# Tuning a minibinder against a DUF3606 protein

The target is a DUF3606 domain-containing protein from Pseudomonadota: MTEKSQYDEVIDQIEAVRTKNNKNWMDILRLAFRHSPDEAAAILAEIYKEDRAVSDLTRQLTDRQS

The starting design is a 79-residue minibinder: SNRLSLKEEAKELAERFIREGDYNEEIVKIAKRFIKDIEKVDDEAEVLKKLLDFLRKVAKAMLREEKKMILEALEAAES

Modelled complex:
């Protein structure tokens, strides 16, 4: 039995975009860490804060599915 | 041994955003601007500074894309 919803399809698309986006960005991050780990870590922390804001929006989406 | 400089490695990685496709217009623009900006720079410390700025800008553009997709899904759910 399959219970995939229209929302599951959109979530899959978001995941695919995130995976594609992360692939090359992670290589840049690795290069930055090799040359200046402290500054690279600071940028990662900054991005994590903004990602929390995106996660809050995702939570709104999952709440609406209930 | 033959090792790529920081500038050479950074340029190669940034070109992937342009060459490999499927990146949105904003991300491609950021990558093109970065490549142009580092071509004139000989100081490795300055290249690193621009690389860190590039890293930040690309990540924020990706999050904007992801946020837009989520907000569109929330809007659709309301109708």
């Amino acid at each position: 039995m399959t219970e995939k919803s229209q929302y599951d399809e959109v979530i899959d698309q978001i995941e695919a975009v995130r995976t594609k986006n992360n692939k090359n960005w992670m290589d840049i991050l690795r290069l930055a860490f090799r040359h200046s780990p402290d500054e690279a870590a600071a940028i990662l922390a900054e991005i994590y804060k903004e990602d929390r804001a995106v996660s809050d929006l995702t939570r709104q989406l999952t709440d609406r599915q209930s | 041994s033959n090792r790529l400089s920081l500038k050479e490695e950074a340029k190669e990685l940034a070109e992937r955003f342009i060459r490999e496709g499927d990146y949105n217009e904003e991300i491609v623009k950021i990558a093109k601007r970065f490549i142009k900006d580092i071509e004139k720079v000989d100081d490795e410390a300055e290249v690193l500074k621009k690389l860190l700025d590039f890293l930040r800008k690309v990540a924020k553009a990706m999050l904007r894309e992801e946020k837009k997709m989520i907000l569109e899904a929330l809007e659709a759910a309301e109708s």

The site is almost entirely helical. The target offers a hydrophobic patch around Trp25, Ile28, Leu31 and Ile43, another around Val54, Leu57 and Leu61, and charged residues including Arg18 and Glu46. The binder's third helix runs along both patches, while its first helix meets the target between Lys20 and His35.

All structures and binding outcomes here are computer predictions, not measurements. Each mutant makes its substitutions in the best binder so far, called the parent.

1. What happens to binding with p.Ala10Gln and p.Leu55Ile? Binder Ala10 grazes target Leu31, while binder Leu55 nestles among the target's Trp25, Ile28, Leu29 and Ile43. Predicted binding decreases. The new Gln10 rests against target Leu31, but the isoleucine loses target Ile43 and a backbone hydrogen bond to Trp25. Branching nearer the backbone may suit this patch poorly.

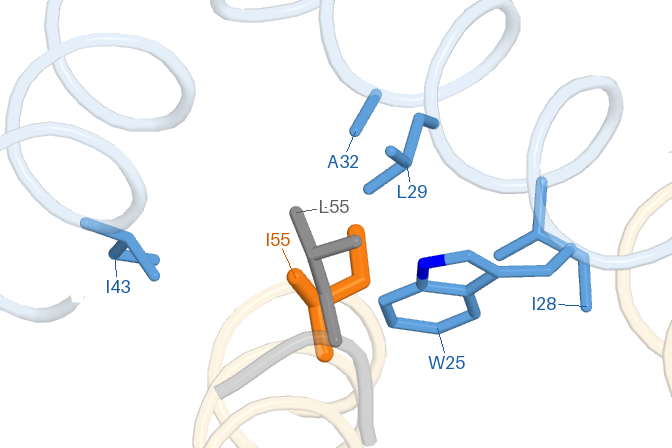
Binder p.Leu55Ile, with the old side chain gray, the new one orange, and target residues including Trp25, Ile28 and Ile43 blue. The close-ups each come from a single predicted structure, whose polar contacts are dashed; the description keeps to bonds found in a majority of the models.

2. Do p.Ala59Tyr and p.Lys60Asn strengthen the binder's hold? The alanine touches target Trp25 and Ile47, and the lysine forms a salt bridge with target Glu46. No, modelled binding gets weaker. The tyrosine adds a hydrogen bond to target Asp51, but the salt bridge goes and neighbouring binder residues lose target Ile43. Either added bulk or lost charge could be responsible.

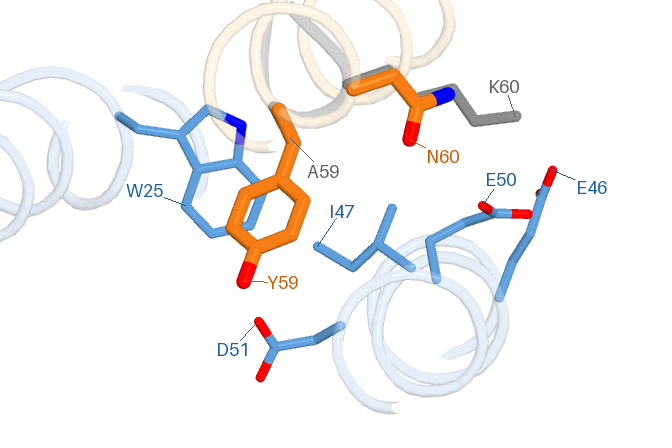
Binder p.Ala59Tyr and p.Lys60Asn beside target Trp25, Glu46, Ile47 and Asp51.

3. Do p.Gly21Gln and p.Leu71Val disrupt association? Binder Gly21, in the first helix, has no stable target contact, and Leu71, in the third, leans on target Leu57. No, association is predicted to improve, and this mutant becomes the parent. Neither new side chain consistently touches the target, so the contacts do not explain the gain.

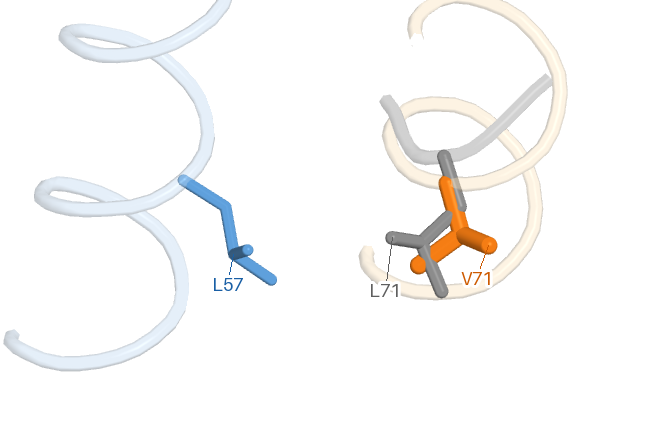
Binder p.Leu71Val beside target Leu57.

4. What are p.Phe54Trp and p.Glu65Asp likely to do to binding? The phenylalanine lies against target Ile28, and the glutamate hydrogen-bonds to target Asn21. They are expected to diminish it. Tryptophan keeps the contact with target Ile28, but aspartate, one carbon shorter than glutamate, loses the hydrogen bond. Reach may matter at binder position 65, though the larger ring could also contribute.

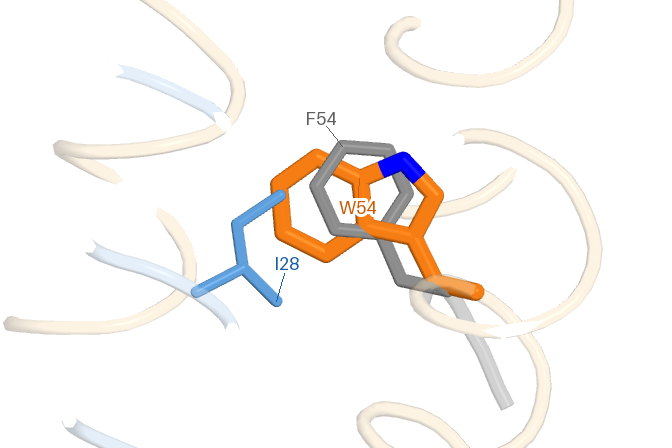
Binder p.Phe54Trp beside target Ile28.

5. What happens to affinity with p.Phe17Leu and p.Leu51Tyr? Binder Phe17 touches target Asn24 and Ile28, while binder Leu51 meets target Ile28, Leu31 and Ala32. Predicted affinity falls. The new leucine keeps both partners, and the tyrosine trades packing against target Ile28 for a hydrogen bond to its backbone. Binder Phe54 and Met62 also lose hydrophobic contacts, suggesting that the tyrosine unsettles this patch.

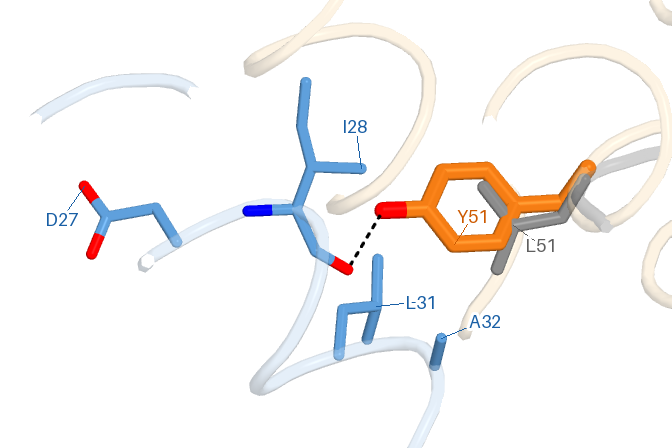
Binder p.Leu51Tyr among target Ile28, Leu31 and Ala32.

6. What if we go with p.Met62Asn and p.Glu66Phe? The methionine sits against target Asn21 and Trp25, and the glutamate pairs with target Arg18 and hydrogen-bonds to Asn21. Computed binding gets much weaker. The binder can no longer be placed reliably, so its new contacts are unknown. Removing hydrophobic packing and a salt bridge together may be too costly.

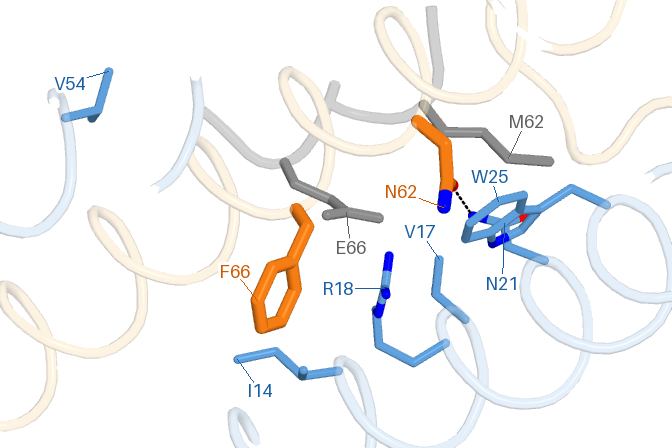
Binder p.Met62Asn and p.Glu66Phe with target Arg18, Asn21 and Trp25.

7. Do p.Arg16Phe and p.Leu74Phe change binding? The arginine hydrogen-bonds to target Asn24 and pairs with Asp27, while the leucine touches target Gln60 and Leu61. Predicted binding increases, and both substitutions carry forward. Binder Phe16 only brushes target Asn24, but binder Phe74 keeps the leucine's partners and adds target Arg64. Broader packing near the end of the third helix plausibly outweighs the lost polar contacts.

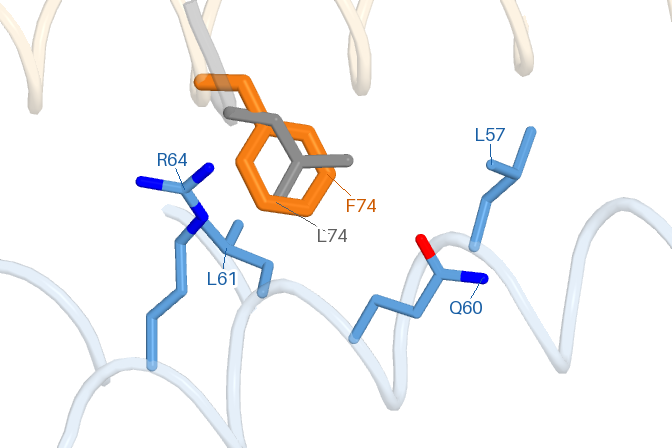
Binder p.Leu74Phe beside target Gln60, Leu61 and Arg64.

8. Do p.Phe17Met and p.Phe54Ile tighten the binder's grip? Both rings rest on target Ile28, and the first also meets target Asn24. No, the modelled grip is far weaker. Methionine keeps only target Ile28, and isoleucine makes no lasting contact. It is probably too short to replace the ring at binder position 54, although either substitution could contribute.

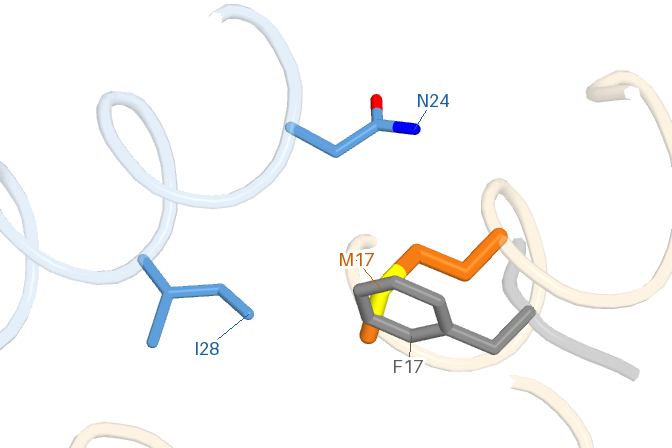
Binder p.Phe17Met beside target Asn24 and Ile28.

9. Do p.Glu66Phe and p.Ala77Pro disrupt association? The glutamate pairs with target Arg18, and the alanine touches target Tyr7. Yes, association is predicted to suffer badly. The phenylalanine contacts target Ile14, Arg18 and Val54 but cannot form a salt bridge, and the proline loses target Tyr7. Proline also tends to break helices, so both substitutions are plausible culprits.

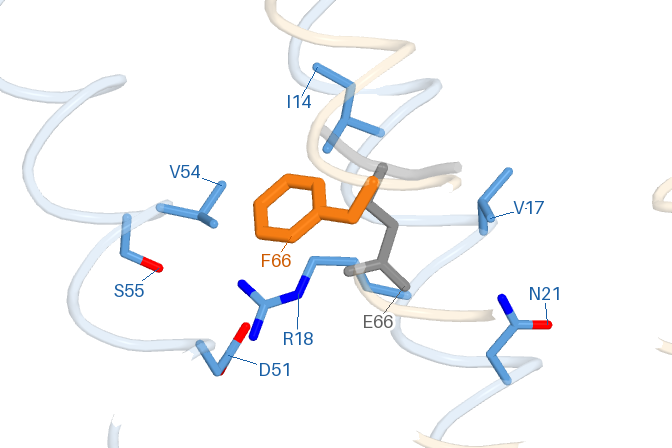
Binder p.Glu66Phe among target Ile14, Arg18, Asp51 and Val54.

10. What are p.Phe17Met and p.Met62Ser likely to do? Binder Phe17 contacts target Asn24 and Ile28, and binder Met62 contacts target Asn21 and Trp25. They are expected to diminish binding sharply. This time the new Met17 keeps both partners, while the serine holds target Asn21 but loses Trp25. Together with mutant 6, this suggests that binder position 62 needs a long, nonpolar side chain, though neither mutant tests it alone.

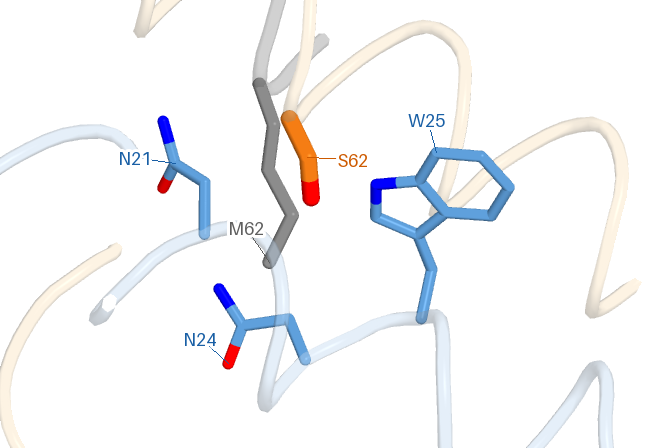
Binder p.Met62Ser beside target Asn21, Asn24 and Trp25.

11. What happens to affinity when p.Phe17Leu and p.Ala59Gly are introduced? The phenylalanine lies against target Asn24 and Ile28, and the alanine against target Trp25 and Ile47. Predicted affinity rises, giving a new parent. The leucine keeps only target Asn24 and the glycine makes little contact, but binder Glu20 gains packing against target Lys20 and Asn24, plus a backbone hydrogen bond to that lysine. Smaller residues may let the helices settle differently. Since p.Phe17Leu also appears in the unsuccessful mutant 5, the accompanying substitution or the parent seems to matter.

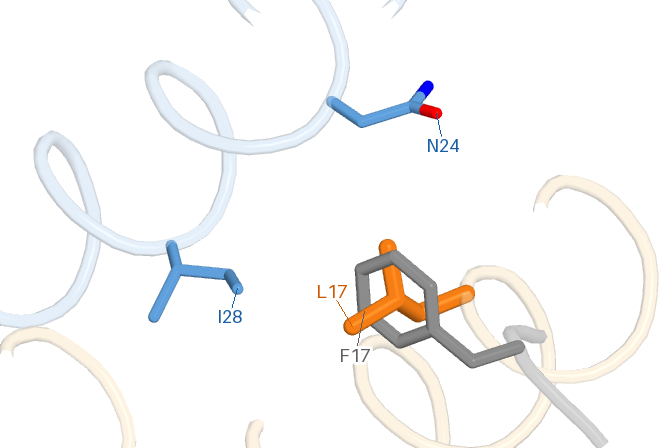
Binder p.Phe17Leu beside target Asn24 and Ile28.

12. What if we go with p.Leu13Phe and p.Leu63Phe? The first leucine touches target Asp27 and Leu31, and the second touches target Glu50, Asp51 and Val54. Modelled binding gets far weaker. No trustworthy arrangement of the complex emerges, so crowding by the two larger rings is only a guess.

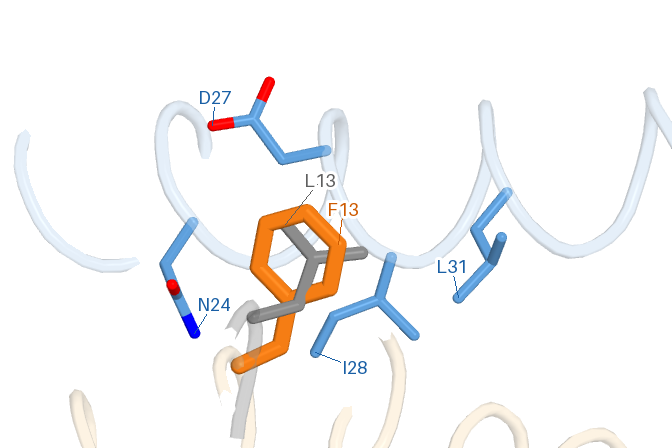
Binder p.Leu13Phe with target Asp27, Ile28 and Leu31.

13. How does binding respond to p.Leu13Phe with p.Arg56Lys? The leucine meets target Asp27 and Leu31, while the arginine lies along target Ile43 and Glu46, forming a salt bridge with the latter. Predicted binding decreases steeply. Lysine keeps the bridge but loses packing against target Glu46. Phenylalanine adds target Ile28, yet binder Glu20 loses some of its recently gained contacts. The ring may displace the first helix, although these modest changes do not fully explain so large a drop.

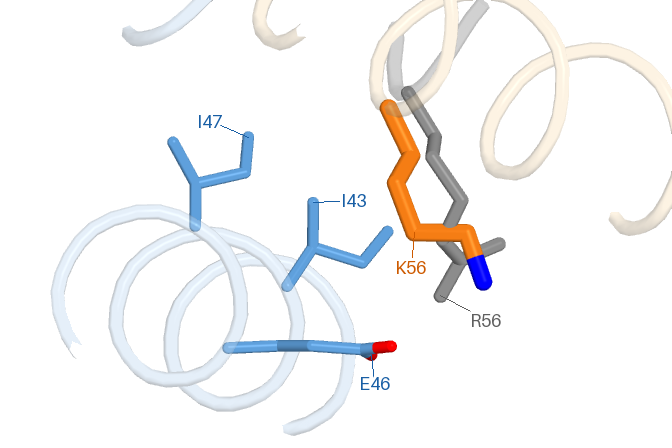
Binder p.Arg56Lys beside target Ile43, Glu46 and Ile47.

14. Do p.Gln21Asp and p.Leu55Ala strengthen the hold? In this parent, binder Gln21 hydrogen-bonds to target Asn21 and Asn24, and binder Leu55 still contacts target Trp25, Ile28, Leu29 and Ile43. No, computed binding weakens. Aspartate loses the hydrogen bonds, and alanine retains only a backbone bond to target Trp25. Both replacements appear too short to do their predecessors' work.

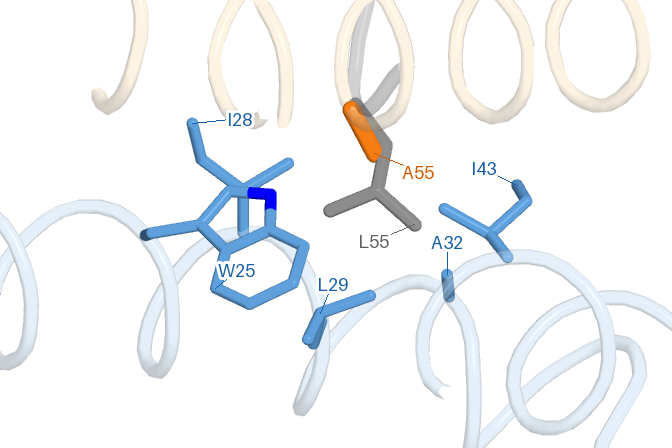
Binder p.Leu55Ala among target Trp25, Ile28, Leu29 and Ile43.

15. Do p.Leu52Lys and p.Arg56Lys disrupt association? Both original residues touch target Ile43, with the leucine also meeting target Glu39 and the arginine target Glu46. Yes, the predicted disruption is severe, and the binder's position becomes uncertain. Despite the nearby acidic residues, an extra charge may be poorly tolerated against target Ile43. Because mutant 13 also carries p.Arg56Lys, that substitution remains suspect too.

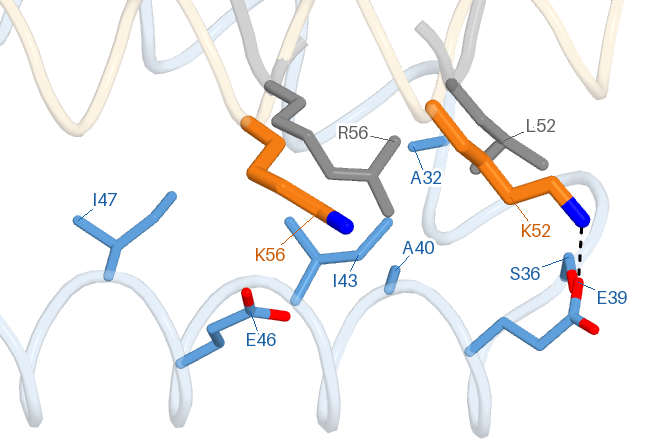
Binder p.Leu52Lys and p.Arg56Lys with target Glu39, Ile43 and Glu46.

16. What are p.Leu55Ala and p.Glu66Lys likely to do? The leucine fills the patch around target Trp25, and the glutamate pairs with target Arg18 while sitting near the like-charged target Asp51. They are expected to diminish binding greatly. Alanine again loses the hydrophobic packing. Lysine bridges to target Asp51 but now faces the positive Arg18. The drop is larger than in mutant 14, which hints that target Arg18 is the more valuable partner.

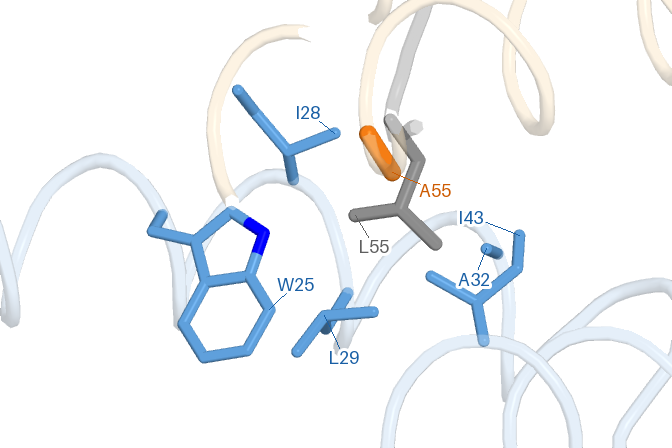
Binder p.Leu55Ala beside target Trp25, Ile28, Ala32 and Ile43.

The best design overall is mutant 11: SNRLSLKEEAKELAEFLIREQDYNEEIVKIAKRFIKDIEKVDDEAEVLKKLLDFLRKVGKAMLREEKKMIVEAFEAAES

It carries p.Arg16Phe, p.Phe17Leu, p.Gly21Gln, p.Ala59Gly, p.Leu71Val and p.Leu74Phe. Its predicted binding is far better than the starting design's, and its interface is modelled with confidence.

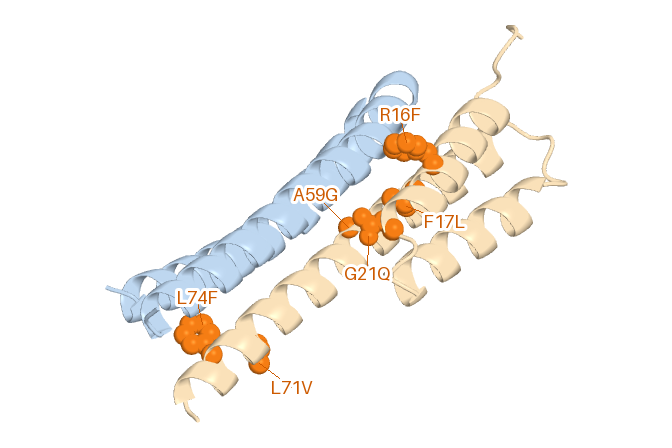
The final complex, with the target pale blue, the binder pale orange, and side chains that differ from the start as orange spheres.

What does this target want? Substitutions come in pairs throughout, so lessons about single positions are inferences. The predictions favor a long binder helix with a well-fitted hydrophobic face: leucines at 51, 52, 55 and 63, phenylalanine at 54 against target Ile28, and methionine at 62 against target Trp25. They also favor a very small residue at binder position 59 and an aromatic ring at 74.

Around that face, the favored polar side chains are long: binder Glu66 for target Arg18, binder Glu65 for target Asn21, and binder Arg56 and Lys60 for target Glu46. In the binder's first helix, the best combination has leucines at 13 and 17, with Glu20 and Gln21 engaging the target's Lys20, Asn21 and Asn24. The salt bridge from binder position 16 appears dispensable.

In the binder, the predictions argue against aromatic bulk at 13, 51, 59 or 63, methionine at 17, shrinking 55 or 62, lysine at 52 or 56, losing the negative charge at 66, and proline at 77.